A binder for this HEAT repeat domain-containing protein from Enterococcus mundtii faces a site of mixed chemistry. The largely helical surface presents leucine, valine and tyrosine side chains alongside acidic glutamate and aspartate. Covering nonpolar groups is generally favorable, whereas stripping water from a carboxylate has a cost, and here one nanobody must deal with both.

Target sequence: MNGFNLLLELVNDNAEVAEYALDSLRSFDREPYKTMIISNVATIKKAESLLKNASLSVKHILEAFLQQNK

Starting nanobody sequence: QVQLVESGGGLVQAGGSLRLSCAASGYTSGIKIMGWFRQAPGKEREGVAAMFISNDRPLYADSVKGRFTISRDKGKNTVYLQMDSLKPEDTATYYCAAVTYSRSYGFEFHWGQGTQVTVSS

Here is the predicted structure of the unmutated complex.
């Protein structure tokens, strides 16, 4: 168990915590983390959901996260 | 400023059980995770178990699944680690940890002083 696993679970918290956790997850952009993120449907769906009403600054973060984890 | 106080460590024979407790005090608003890490001599500190405060979901290291159980009293800032079927490999200093979130500082780790668990064969 490590910081990556904790961040993945924190995505399921409120919007502000989830946005910070998703931003933090962008630093995990290589294997095995990339496969783990891409296969975590709840995390991807949460990022897509938050994107709908995001402020401009948060929108950039969420778009980068989603592009990185296609 | 979060203070974490562990208790319940000790010496136990292999196959035995111990229960660790950790009480959080001070500025406990913003705690998102409470859990346990351990460090044996000559090894890196490793995560053992975590409890996510918003939904009481536990997370375990593979090496302890089925043997250790994290729990907490609802509405309190106290978590417990029930350690069963202990092995000599579980010998370590066990640290209570809390992760807080704030807008100003993001996620921060807070650590207790540690409690020794020694499992003899």
């Amino acid at each position: 168990m490590n910081g990556f696993n904790l961040l993945l679970e924190l995505v399921n918290d409120n919007a502000e915590v989830a946005e910070y956790a998703l931003d933090s997850l962008r630093s995990f952009d290589r294997e095995p983390y990339k496969t783990m993120i891409i296969s975590n449907v709840a995390t991807i769906k949460k990022a897509e959901s938050l994107l709908k009403n995001a402020s401009l600054s948060v929108k950039h973060i969420l778009e980068a996260f989603l592009q990185q984890n296609k | 400023q979060v203070q974490l106080v562990e208790s319940g460590g000790g010496l136990v024979q292999a196959g035995g059980s111990l229960r660790l407790s950790c009480a959080a005090s001070g500025y406990t608003s913003g705690i998102k995770i409470m859990g346990w890490f351990r460090q044996a001599p000559g090894k890196e500190r490793e995560g053992v178990a975590a409890m996510f405060i918003s939904n009481d979901r536990p997370l375990y290291a593979d090496s302890v699944k089925g043997r250790f159980t994290i729990s907490r009293d609802k509405g309190k800032n106290t978590v417990y680690l029930q350690m069963d079927s202990l092995k000599p490999e579980d010998t370590a200093t066990y640290y209570c940890a809390a992760v807080t979130y704030s807008r100003s500082y993001g996620f921060e780790f807070h650590w207790g002083q540690g409690t020794q668990v020694t499992v003899s064969s």

All structures and outcomes below are computed predictions, and none has been tested by experiment. Residues are numbered sequentially along each chain, not by an antibody scheme, and every mutation is in the nanobody.

In the starting model, nanobody residues I33 (CDR1), F52 (CDR2) and F107 (CDR3) gather around target L10 and its nonpolar neighbors, while Y101 lies against target E16, V17 and Y20. The nanobody's K32, R57 and R103 form salt bridges with target D13, E9 and E16, respectively. Each mutant is compared with the working design, the best sequence so far, which is initially the starting nanobody.

## Mutant 1: F52K

Benchmarked against the working design, F52K ranks about equally for predicted binding. In CDR2, the phenylalanine rests on target L6, E9 and L10. Lysine leaves the leucines, lies against target E9 and D13, and hydrogen-bonds to the backbone of E9 and N12. Elsewhere, nanobody F109 gains contact with target L6, and K32 loses its packing against target D13. New polar contacts may offset the lost nonpolar ones. F52 is retained.

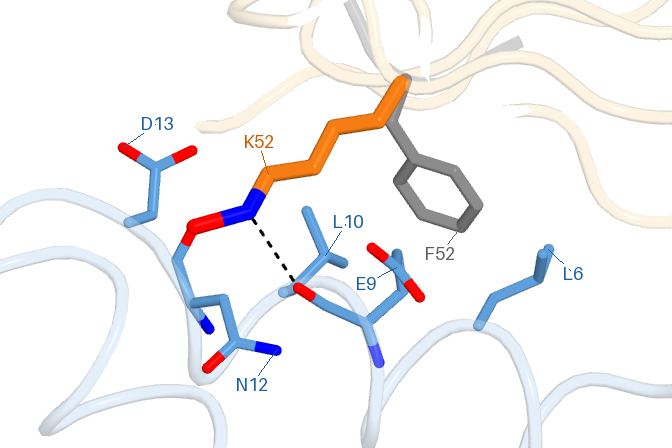
F52K is shown with the old side chain in gray, the new one in orange, and target L6, E9, L10, N12 and D13 in blue. The close-ups each come from a single predicted structure, whose polar contacts are dashed; a bond that most other predictions lack is treated as absent in the text.

## Mutant 2: F107P

With F107P, predicted binding suffers greatly. The CDR3 phenylalanine covers a helical patch made of target L7, L10, V17, Y20 and A21. Proline cannot span that surface and also restricts the loop backbone, so either effect could be responsible. The mutant has no reliable modelled placement to distinguish them, and it is set aside.

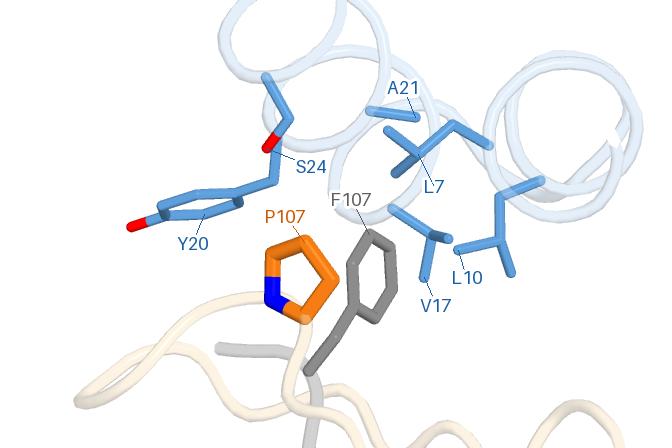
F107P is shown with target L7, L10, V17, Y20, A21 and S24.

## Mutant 3: G106A

The computed affinity of G106A falls far below that of the working design. This CDR3 glycine only grazes target Y20, and the mutant's position is uncertain, so contacts do not explain the loss. The loop may need a backbone conformation that glycine adopts easily, or may lack room for a methyl group beside F107. Glycine stays.

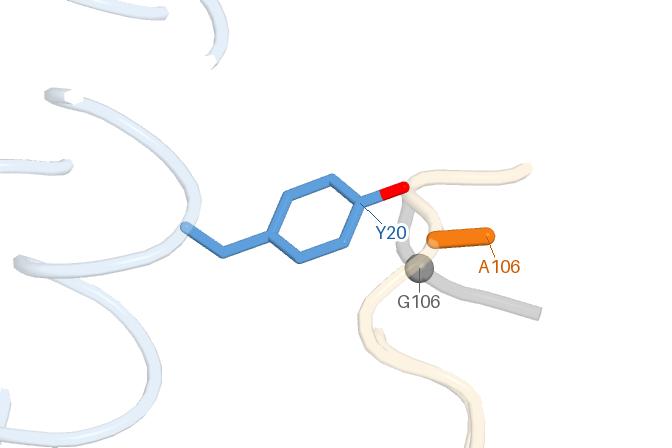
The G106A mutant is laid onto the working design's pose, beside target Y20.

## Mutant 4: F107S

Compared with the working design, F107S ranks far lower for predicted binding and is dropped. No dependable bound arrangement emerges, but a small, polar serine is unlikely to replace a phenyl ring on the patch around target L10 and V17. Since serine lacks proline's backbone restriction, loss of the ring is the simplest explanation common to both mutants.

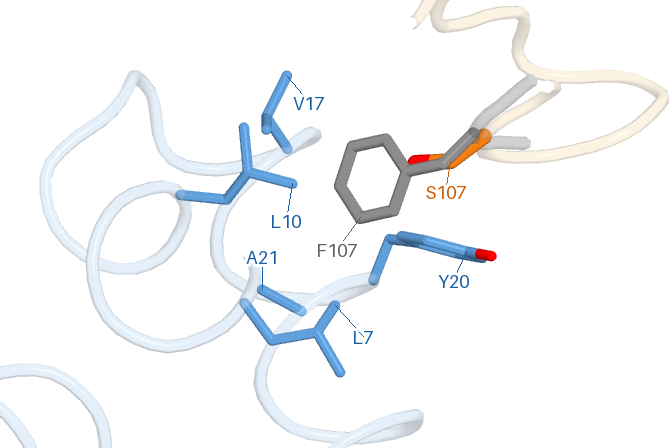
F107S is shown with target L7, L10, V17, Y20 and A21.

## Mutant 5: R57A

In the case of R57A, predicted binding suffers. The CDR2 arginine lies against target E9 and forms a salt bridge with it. Alanine has neither the reach nor the charge to do so, which probably accounts for the decline, although the mutant cannot be placed with confidence. The mutation is not kept.

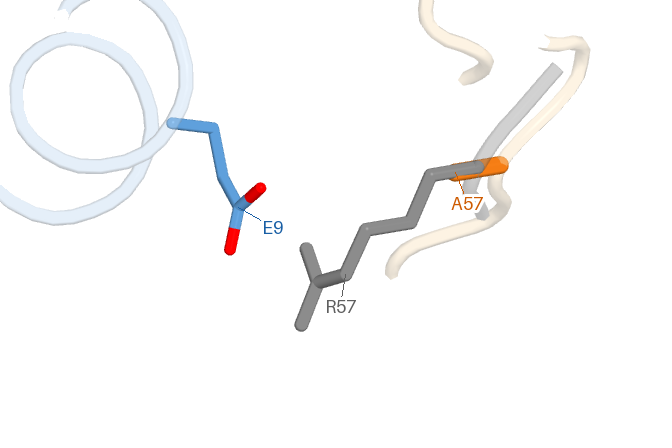
R57A is shown beside target E9.

## Mutant 6: F109I

The modelled affinity of F109I declines relative to the working design. F109, in CDR3, makes only glancing contact with target L6, and the isoleucine's contacts are unresolved, leaving the result unexplained. One possibility is that the ring supports the loop in a way that a beta-branched side chain cannot. F109 remains.

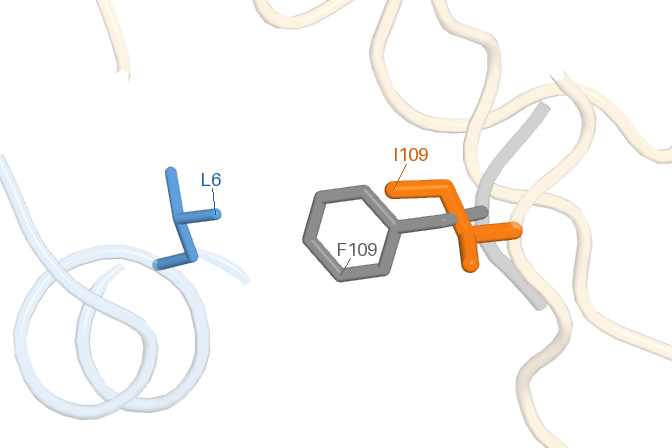
F109I is shown beside target L6.

## Mutant 7: R57E

Set against the working design, R57E ranks far lower for predicted binding and is discarded. It puts a negative charge where arginine pairs with target E9. The mutant's binding geometry is uncertain, but repulsion between carboxylates would explain why reversing the charge costs more than removing it with alanine.

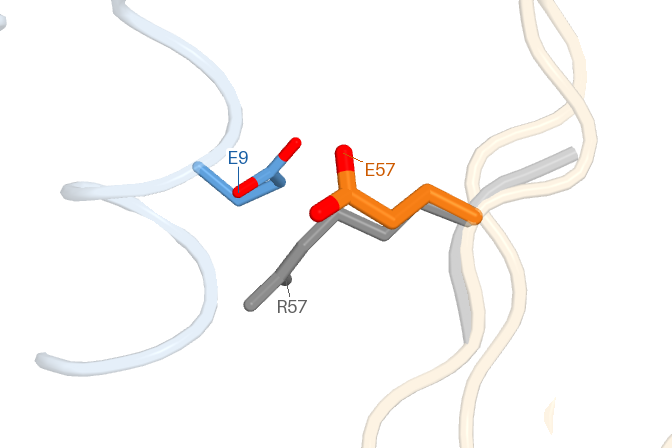
The R57E mutant is laid onto the working design's pose, beside target E9.

## Mutant 8: R103N

With R103N, binding is predicted to suffer severely. The CDR3 arginine forms a salt bridge with target E16, which the shorter, neutral asparagine cannot reproduce. Losing that pair is a plausible cause, though there is no trustworthy model of the mutant complex to confirm it. R103 is retained.

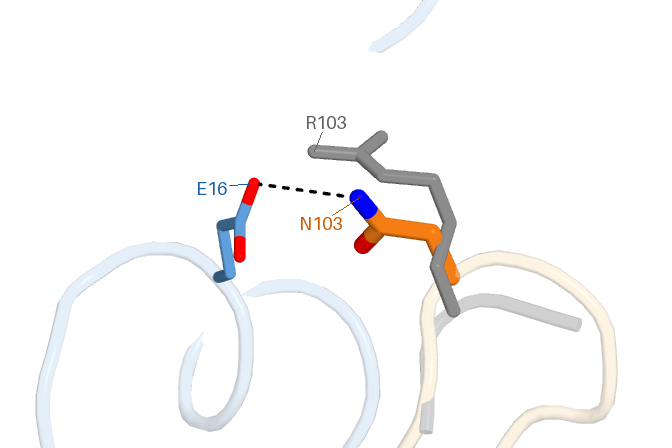
R103N is shown beside target E16.

## Mutant 9: R57T

The computed affinity of R57T drops below that of the working design. Threonine offers a hydroxyl group, but it is short and cannot replace arginine's ion pair with target E9. Its own contacts are uncertain, yet the result suggests that polarity alone is insufficient here. The working design is unchanged.

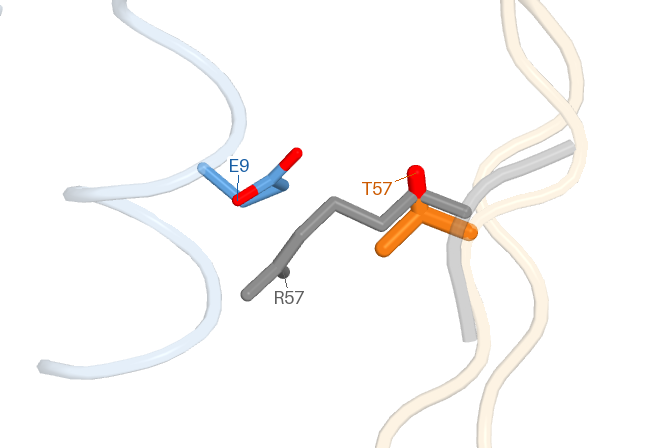
R57T is shown beside target E9.

## Mutant 10: R57K

Benchmarked against the working design, R57K ranks higher for predicted binding. Like arginine, lysine lies against target E9 and forms a salt bridge with it. Taken with alanine, threonine and glutamate, this points to a need for a long, positively charged side chain. The contacts do not reveal why lysine is preferred, although its compact charged group may fit more easily. R57K joins the working design.

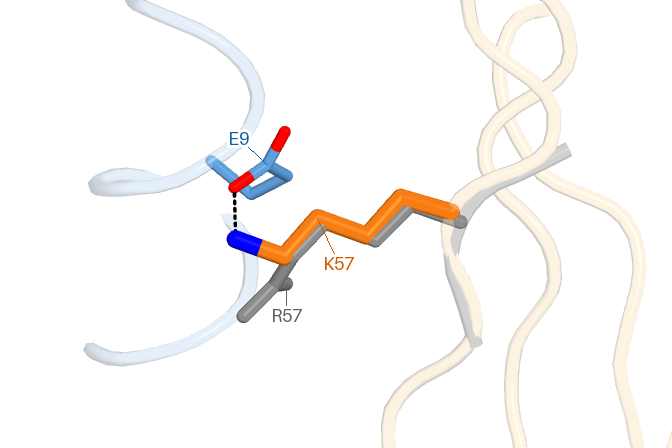
R57K is shown beside target E9.

## Mutant 11: K32R

On adding K32R, predicted binding improves greatly. In the working design, this CDR1 lysine pairs with target D13 and touches target V17. Arginine preserves both interactions, while nanobody S54 gains contact with D13. The broad guanidinium group may engage the aspartate with better geometry and help CDR2 settle nearby. Evidently the preferred positive residue depends on the position. K32R is carried forward with R57K.

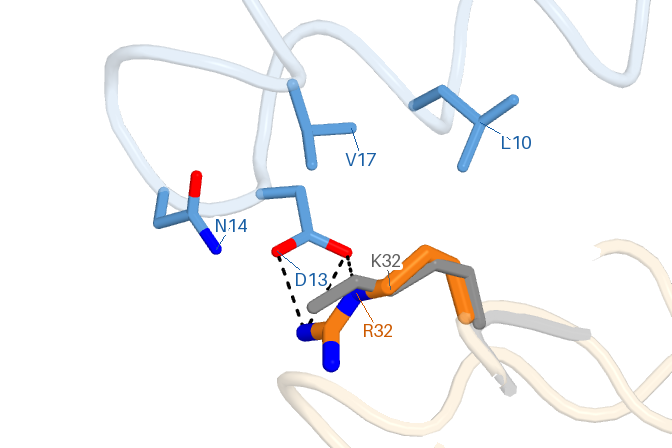
K32R is shown with target L10, D13, N14 and V17.

## Mutant 12: Y101I

The modelled affinity of Y101I declines steeply relative to the working design. The CDR3 tyrosine hydrogen-bonds to target E16 and lies against E16, V17 and Y20. Isoleucine keeps V17 and Y20 and reaches target L10, but gives up E16. Nanobody F107 also loses contact with target L7, V17 and A21. Tyrosine therefore seems both to supply a polar interaction and to help seat F107, and it stays.

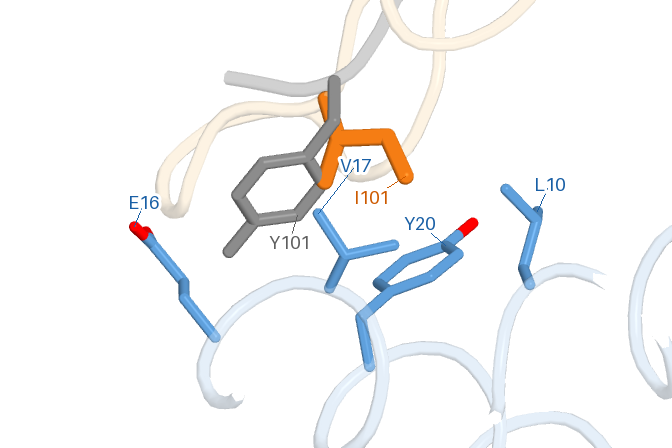
Y101I is shown with target L10, E16, V17 and Y20.

## Mutant 13: A50L

Compared with the working design, A50L ranks about equally for predicted binding. The CDR2 alanine touches target M1, and leucine extends that contact to target L6. There appears to be room for a larger side chain, but perhaps little to gain, since nanobody I33 and F52 already contact L6. Alanine is kept.

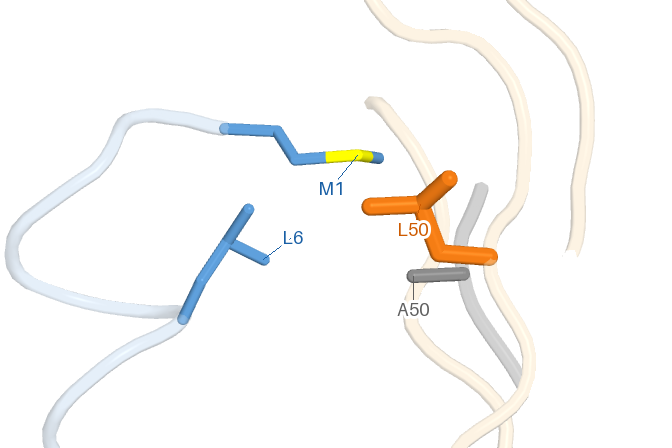
A50L is shown with target M1 and L6.

## Mutant 14: R103L

In the case of R103L, predicted binding suffers. Leucine merely brushes target E16, so the salt bridge disappears, and nanobody Y101 loses its hydrogen bond to the same glutamate. Both a polar and a nonpolar neutral replacement have now fared worse than arginine, suggesting that its charge matters and may help hold E16 in position for Y101. R103 remains.

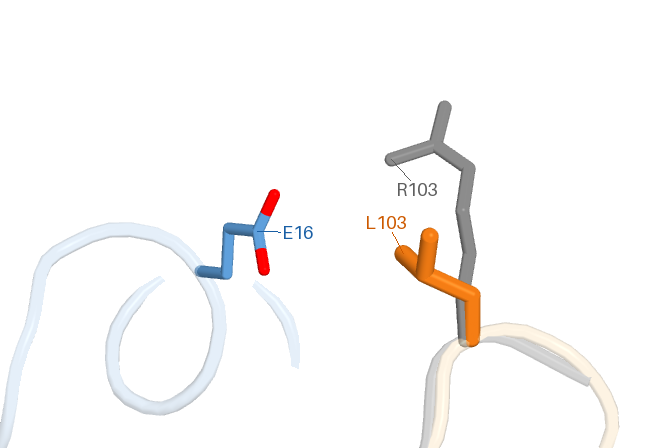
R103L is shown beside target E16.

## Mutant 15: S54Y

The computed affinity of S54Y is about on par with that of the working design. The CDR2 serine rests against target D13. Tyrosine keeps this contact, reaches target N12 and hydrogen-bonds to target E9, but nanobody N55 loses its own hydrogen bond to E9. The exchange seems to bring no net benefit, so serine stays.

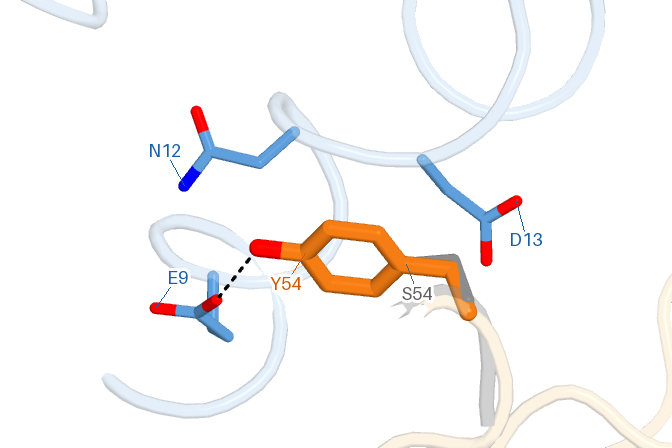
S54Y is shown with target E9, N12 and D13.

## Mutant 16: F107Y

Set against the working design, F107Y ranks far lower for predicted binding. Tyrosine still contacts target L10, V17 and Y20 and adds a hydrogen bond to the V17 backbone, but it no longer reaches target L7 or A21. Nanobody S54 also loses contact with target D13. Accommodating the hydroxyl probably shifts the ring, so poorer coverage of the nonpolar patch could underlie all the losses at this position. F107 is retained.

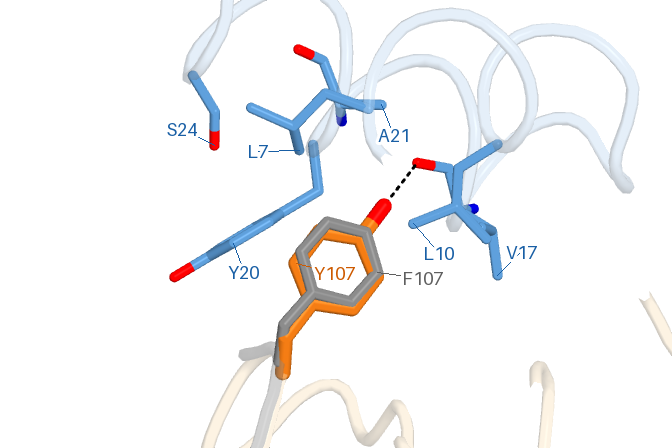
F107Y is shown with target L7, L10, V17, Y20, A21 and S24.

## The resulting design

The best design overall is K32R+R57K. Its predicted binding is far better than that of the starting nanobody, and its interface is modelled with moderate confidence.

Final nanobody sequence: QVQLVESGGGLVQAGGSLRLSCAASGYTSGIRIMGWFRQAPGKEREGVAAMFISNDKPLYADSVKGRFTISRDKGKNTVYLQMDSLKPEDTATYYCAAVTYSRSYGFEFHWGQGTQVTVSS

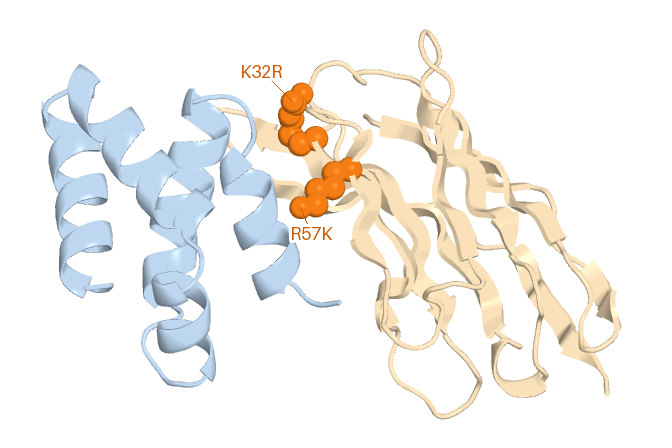
The whole complex is shown with the target in pale blue, the nanobody in pale orange, and the side chains changed by K32R+R57K as orange spheres.

The predictions favor a binder that covers this target's nonpolar patch with aromatic rings and meets its acidic residues with long, positive side chains. In CDR3, that means phenylalanine at 107 against target L7, L10, V17, Y20 and A21, glycine beside it at 106, and tyrosine at 101 to combine packing with a hydrogen bond to target E16. The favored charged residues are arginine at 32 for target D13, lysine at 57 for target E9, and arginine at 103 for target E16.

Nanobody positions 50, 52 and 54 each tolerate the replacement tried, without a predicted gain. The changes to avoid, by these predictions, are neutralizing 57 or 103, placing an acid at 57, enlarging G106, exchanging the ring at 101 or 109 for isoleucine, and making F107 smaller or more polar, even by a single hydroxyl group.